# A nanobody against the helical face of acyl carrier protein

The binder, a nanobody, covered a largely helical surface of an acyl carrier protein from Bacillaceae, where exposed hydrophobic side chains lay among acidic ones. All structures and binding effects described here were predicted by computation, not measured in a laboratory.

Target sequence: MSDEFILEKIRSIITSYTPLKPEDINLESHLTDELELDSADLLELVMTAEEQFNINIDDSIFEEVKTIQHIVNTIKESKIVN

Starting nanobody: QVQLVESGGGVVQPGRSLRLSCAASGFTFSVPMMGWYRQAPGKQRELVARIRVSDGRTNYADSVKGRFTISRDNSKNTMYLQMNSLKPEDTAVYYCAAWEPIASGLFKGYWGQGTQVTVSS

Structure prediction before any mutation:
Amino acid sequence: MSDEFILEKIRSIITSYTPLKPEDINLESHLTDELELDSADLLELVMTAEEQFNINIDDSIFEEVKTIQHIVNTIKESKIVN
Amino acid sequence: QVQLVESGGGVVQPGRSLRLSCAASGFTFSVPMMGWYRQAPGKQRELVARIRVSDGRTNYADSVKGRFTISRDNSKNTMYLQMNSLKPEDTAVYYCAAWEPIASGLFKGYWGQGTQVTVSS
């Protein structure tokens, strides 16, 4: 999967439960500082991504994630296809 | 002070069941997510199951789907793992975990001490 494909999925997820627009959400965007996502928003993003990509995202994401690029990289590295 | 206490581990024969409990206390926020993890000798700790407290949404490791069920009793602030059809490869120390929101917008992870589950013939 390309970074662009994953980014579009992430945009779709975030815009479904926040007031953000797709153009606000870029790979270099900071989740809390720029996008102003809170802990509940991050949890929704991670759990929805796990469902859509059929993966289990590593727990470190909950304490360490800062940018959309970090989420994209984690999704690419978390692919568990039997 | 935050505490997570696991119980219910033991030694059982293959095909039998165990129920693990995790009692949680000391949190200042409603805990949005809890989970069970396990670590077998010589292996990395792995996710077994997670539950989102607000709506009961769950995730399971492929290796336990259909055999294990995570649940939570809101009235007692206790999480459970029902483990059916146990196999020798389920032998591990099982840890409960909870994720507390913090002011930076991320989470702080809390872990219990672990409870041993041994499945042997």

Numbering is sequential along each chain and follows no antibody scheme. Residues belong to the binder unless assigned to the target.

In the starting complex, M33 of CDR1 rested on target L43 and F62. The CDR2 arginines R50, R52 and R57 paired with target carboxylates, while CDR3 lay against target S39, D59, F62 and E63. Each variant was made from, and compared with, the best design up to that point, called the parent sequence.

## CDR1 and the arginines of CDR2

Following P32Q in CDR1, the complex was predicted to be far more stable. Proline had only grazed target L43, whereas glutamine lightly touched target S39, A40 and L43. Elsewhere, R50 settled against target M47 and F62, and N59 replaced R57 in hydrogen bonding to the backbone of target M47. The direct contacts seemed too slight to explain the gain, which may have come partly from this wider adjustment. Q32 was carried forward.

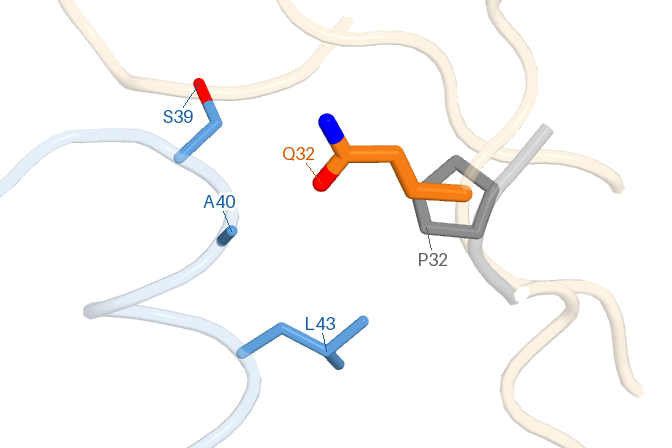
P32Q beside target S39, A40 and L43, with the old side chain in gray, the new one in orange and target residues in blue. These views use one predicted model apiece and draw its polar contacts as dashes; the text follows the consensus of the predictions, so the two can differ.

Introducing R50L and F107L together lowered predicted binding sharply. R50 had formed a salt bridge with target E50 and a hydrogen bond to the backbone of target I57, while F107 in CDR3 had lain against target S39, L42 and F62. The variant could not be placed reliably on the target. Leucine offered neither a charge nor an aromatic face, but the two effects could not be separated here.

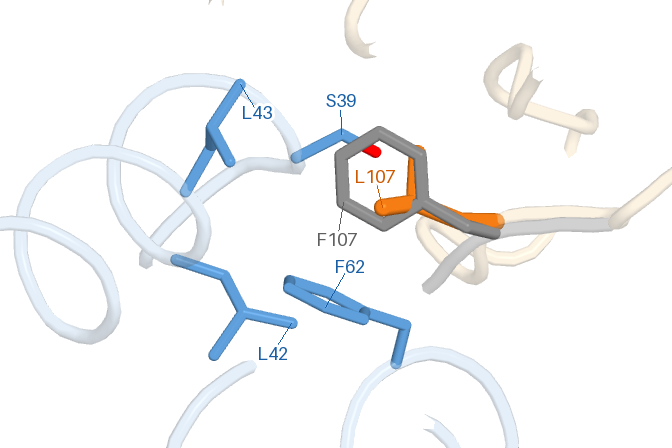
F107L near target S39, L42, L43 and F62, with the variant laid onto the parent's pose.

Once R52Y was made, the modelled interaction was severely undermined. Tyrosine kept the packing against target L43 and M47, but exchanged the salt bridge with target E44 for a hydrogen bond to target E50. R50 also lost its hydrophobic contacts, and R57 its hydrogen bond to target T48. The neutral ring apparently both removed a useful charge and disturbed its neighbours.

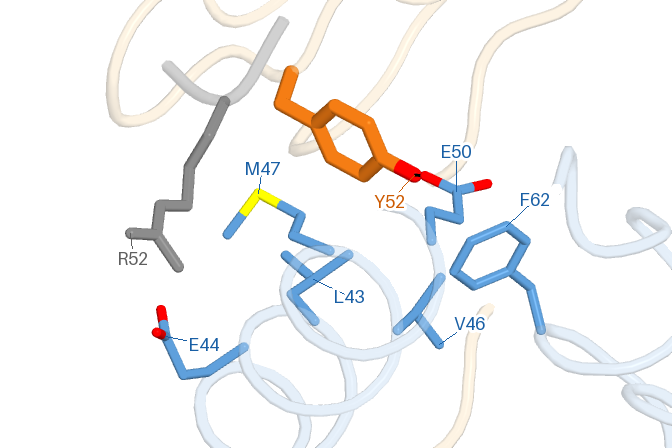
R52Y among target L43, E44, M47 and E50.

According to the prediction, the Q32N variant bound far worse than the parent sequence. No dependable binding arrangement emerged. Asparagine retained the amide but was one methylene shorter, suggesting that glutamine's reach toward target S39, A40 and L43 mattered.

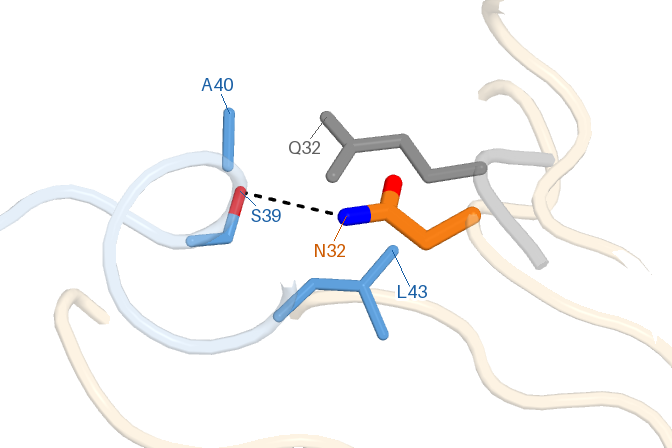
Q32N beside target S39, A40 and L43.

Following Q32D, the computed complex was much less stable, and its geometry was again uncertain. Aspartate had the short reach of asparagine and also brought a negative charge toward an acidic protein. Repulsion may have contributed, although the neutral amide had fared badly without it.

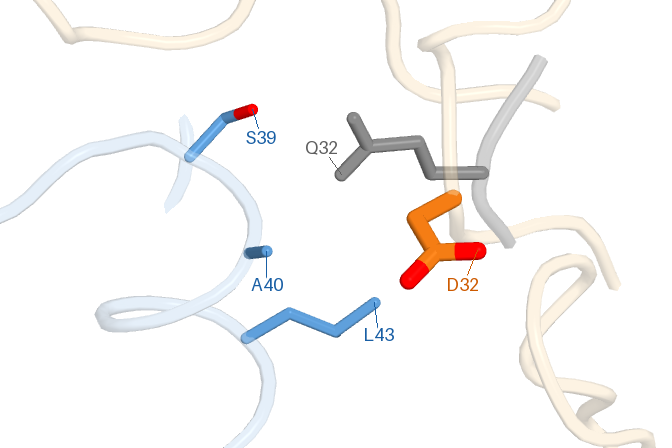
Q32D beside target S39, A40 and L43.

Introducing R57S in CDR2 greatly reduced predicted binding. Arginine had formed salt bridges with target E44 and E51, hydrogen bonded to target T48 and leaned on target M47. The serine variant had no well-defined position on the target. A small, neutral side chain presumably could not span these successive helical turns or complement their charge.

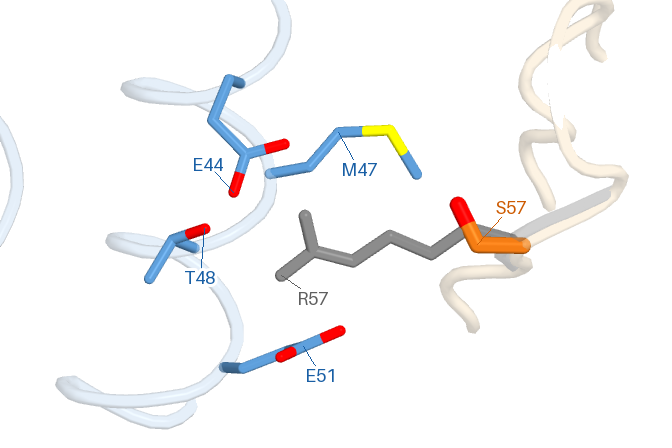
R57S near target E44, M47, T48 and E51, with the variant laid onto the parent's pose.

## The loops around target S39 and F62

Once F107I was made, the computed interaction was badly weakened. Besides its side-chain packing, F107 had shared a backbone-to-backbone hydrogen bond with target F62. With isoleucine, the binder's placement became unreliable. Hydrophobicity alone thus seemed insufficient, and the flat ring probably fitted in a way that a branched aliphatic group could not.

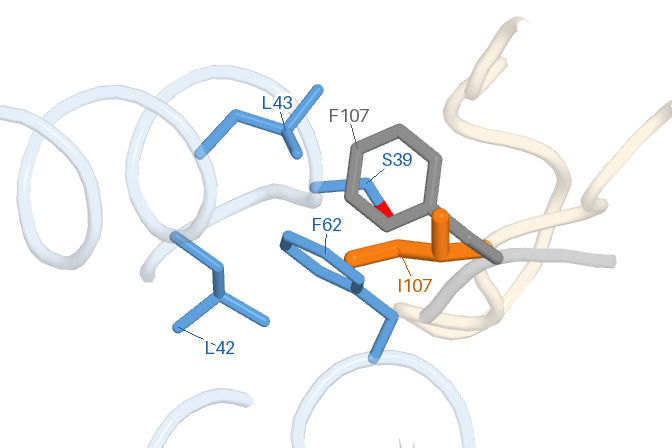
F107I near target S39, L42, L43 and F62.

According to the prediction, the L106G variant bound about as well as the parent sequence. Glycine gave up leucine's packing against target E64 and V65 but kept the backbone hydrogen bond to target S39. The backbone of I102 gained a bond to that same serine, while G109 lost its bond to target E63. The leucine side chain appeared dispensable, or its loss was compensated. The parent sequence kept L106.

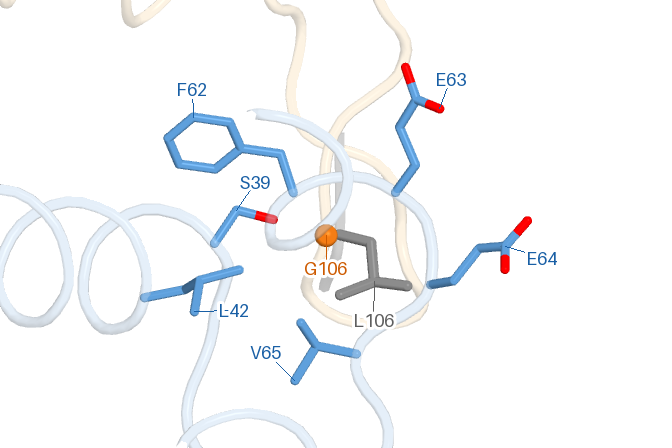
L106G near target S39, F62, E63, E64 and V65.

Following Q32A, the complex was predicted to be far less stable. Alanine made no persistent contact with the target. R50, R52 and N59 lost contacts with target M47, while M33 gained one and framework D62 met target V81 and N82. Proline, asparagine, aspartate and alanine had all fallen well below glutamine, consistent with a need for a long polar side chain that helped seat the neighbouring loops.

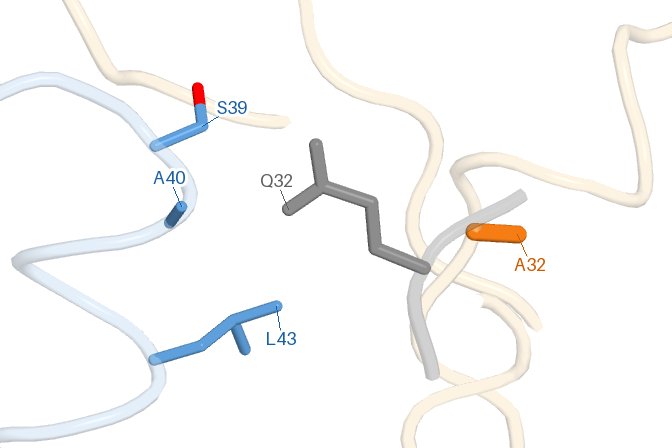
Q32A beside target S39, A40 and L43.

Introducing G105N in CDR3 lowered predicted binding. Glycine's backbone had hydrogen bonded to target S39, whereas asparagine merely brushed target L31, T32, L37, D38, S39, L42 and V65. L106 also lost its bond to target S39, although Q32 gained one. A polar amide was probably a poor match for a site lined with leucines and valine.

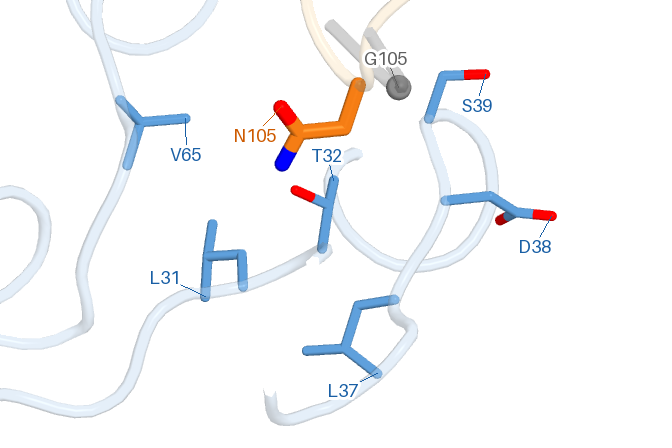
G105N among target L31, T32, L37, D38, S39 and V65.

Once M33I and L106K were made together, the modelled interaction was strongly undermined. Isoleucine preserved methionine's contacts with target L43 and F62. Lysine, however, only skimmed target S39 and F62, having lost leucine's packing and backbone hydrogen bond. The bonds from N59 to target M47 and from G109 to target E63 also disappeared. The contacts changed more at position 106, but neither mutation was tested alone.

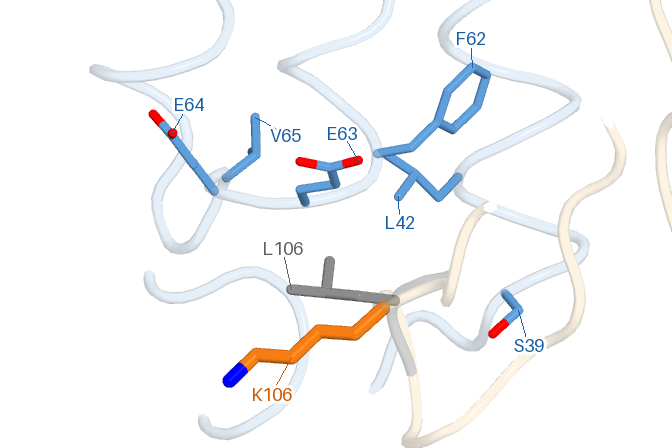
L106K near target S39, F62, E63, E64 and V65.

According to the prediction, the R50W variant bound far worse than the parent sequence. It yielded no trustworthy model of the complex. Arginine had combined packing against target M47 and F62 with polar bonds to target E50 and I57. Tryptophan offered ample nonpolar surface, but its rigid, uncharged ring probably could not fill both roles.

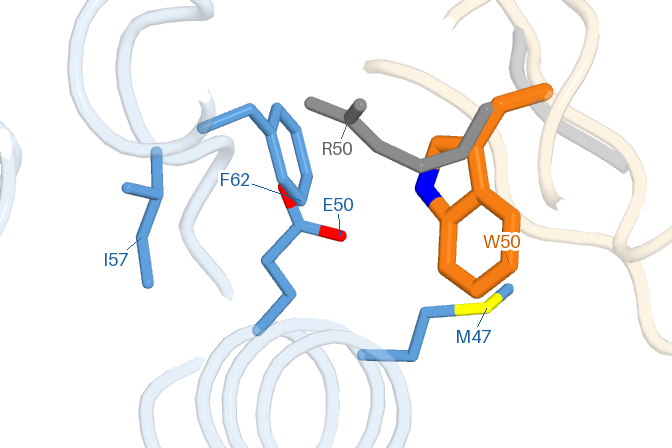
R50W near target M47, E50, I57 and F62, with the variant laid onto the parent's pose.

Following S104G in CDR3, the computed complex was more stable. Serine and glycine alike made only glancing contact with target T32. L106 gained packing against target F62, while G105 lost its backbone bond to target S39. These contacts did not clearly explain the improvement, though glycine may have allowed a less strained turn. G104 joined Q32 in the parent sequence.

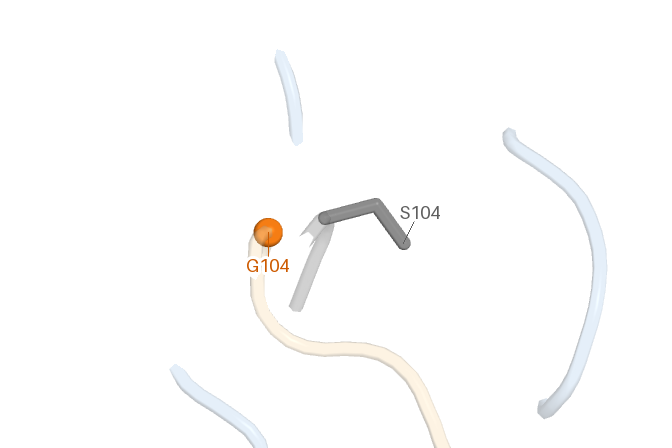
S104G, with no target residue close enough to be drawn.

Introducing G56D in CDR2 and G105V in CDR3 raised predicted binding. Position 56 had no lasting target contact before or after. At position 105, glycine's faint contacts gave way to valine's packing against target L31, L37, D38 and L42, with a backbone hydrogen bond to target T32. Q32 and the backbone of G104 now bonded to target S39, while L106 lost that bond and its contact with target F62.

Valine plausibly suited this leucine-rich site better than asparagine had, but an indirect contribution from D56 could not be excluded. Both mutations were carried forward.

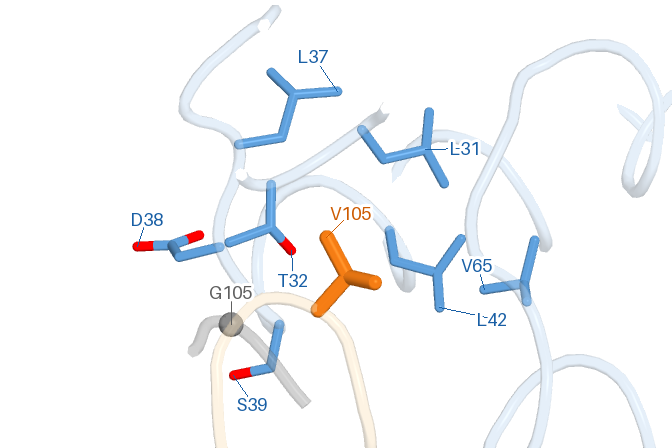
G105V among target L31, T32, L37, D38, S39 and L42.

## CDR2 and the helix bearing target E44

Once R52W was made, the modelled interaction was greatly weakened. Tryptophan still lay against target L43 and M47 but could not form the salt bridge with target E44. R57 lost its hydrogen bond to target T48, R50 its packing against target E50, and framework L47 its contact with target N56. As with tyrosine, aromatic packing seemed a poor substitute for a flexible, charged side chain.

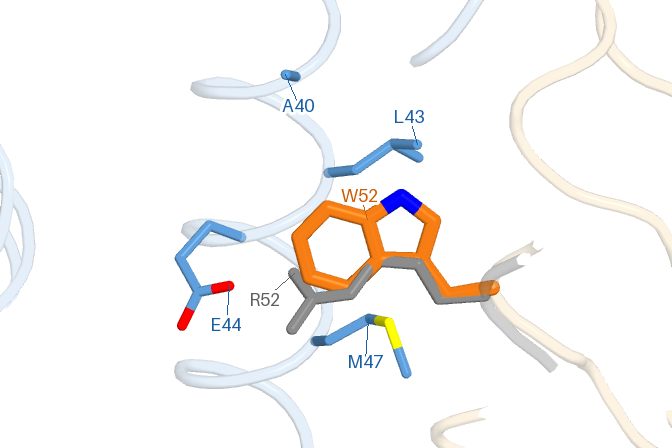
R52W beside target A40, L43, E44 and M47.

According to the prediction, the variant combining R50F and F107H bound far worse than the parent sequence. The nanobody sat differently on the target. F50 met target E44 and M47 in place of arginine's partners, target E50, I57 and F62. H107 touched target S39 and L43 but lost both the packing and the backbone bond with target F62. Either mutation, or both, could have caused the shift.

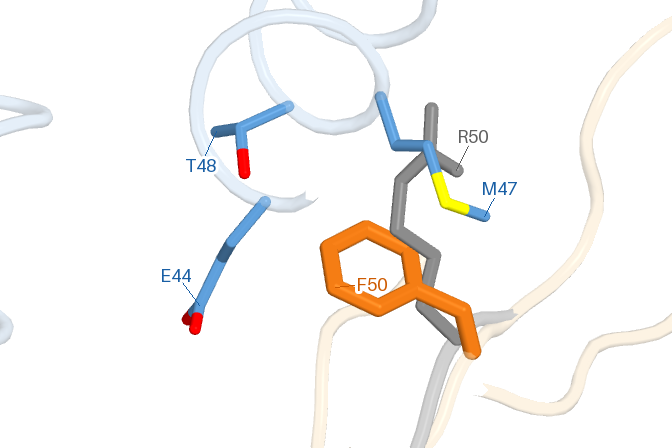
R50F near target E44, M47 and T48, with the parent binder laid onto the new pose.

Following R52L, the complex was predicted to be less stable. Leucine retained contact with target M47 but lost target L43 and the salt bridge with target E44. Framework Y37 lost its hydrogen bond to target D59, while F107 gained packing against target L42 and L43. Every replacement tried at position 52 had removed the charge and fared worse, and leucine's milder penalty perhaps reflected its smaller bulk.

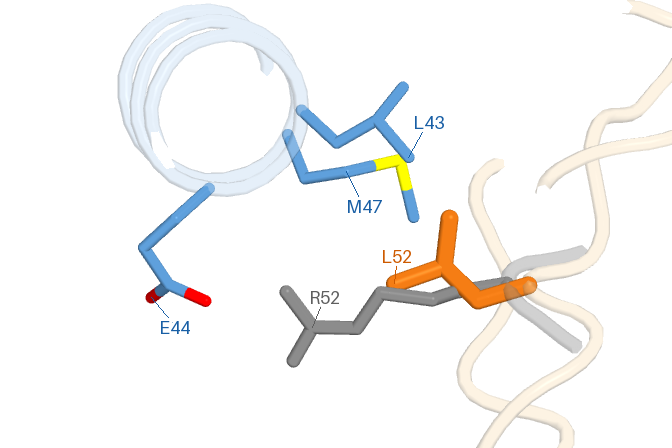
R52L beside target L43, E44 and M47.

## The interface as a whole

The best design carried P32Q, G56D, S104G and G105V, and was predicted, with a confidently modelled interface, to bind far better than the starting nanobody.

Final sequence: QVQLVESGGGVVQPGRSLRLSCAASGFTFSVQMMGWYRQAPGKQRELVARIRVSDDRTNYADSVKGRFTISRDNSKNTMYLQMNSLKPEDTAVYYCAAWEPIAGVLFKGYWGQGTQVTVSS

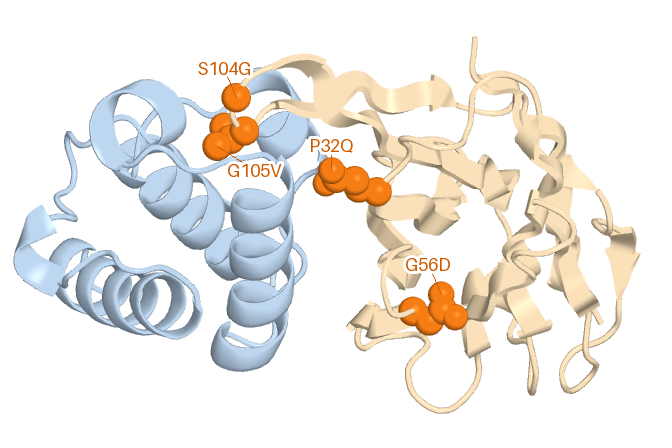
The final complex, with the target in pale blue, the binder in pale orange and side chains that differ from the start as orange spheres.

Against this target, the predictions favored long, positively charged side chains at binder positions 50, 52 and 57. Arginines there reached target E44, E50 and E51 while also covering the hydrophobic patch of target L43, M47 and F62. The predictions also favored phenylalanine at 107, against target S39 and F62, and glutamine at 32, beside target S39. M33 and W99 added packing, and framework Y37, R45 and W111 engaged target D59, though none of these was tested individually.

Within CDR3, the preferred combination was glycine at 104 and a compact hydrophobic valine at 105, the latter assessed only alongside D56. Position 106 tolerated glycine. The changes to avoid, by these predictions, were neutral replacements for the CDR2 arginines, shorter side chains at 32, loss of the phenyl ring at 107 and a polar amide at 105.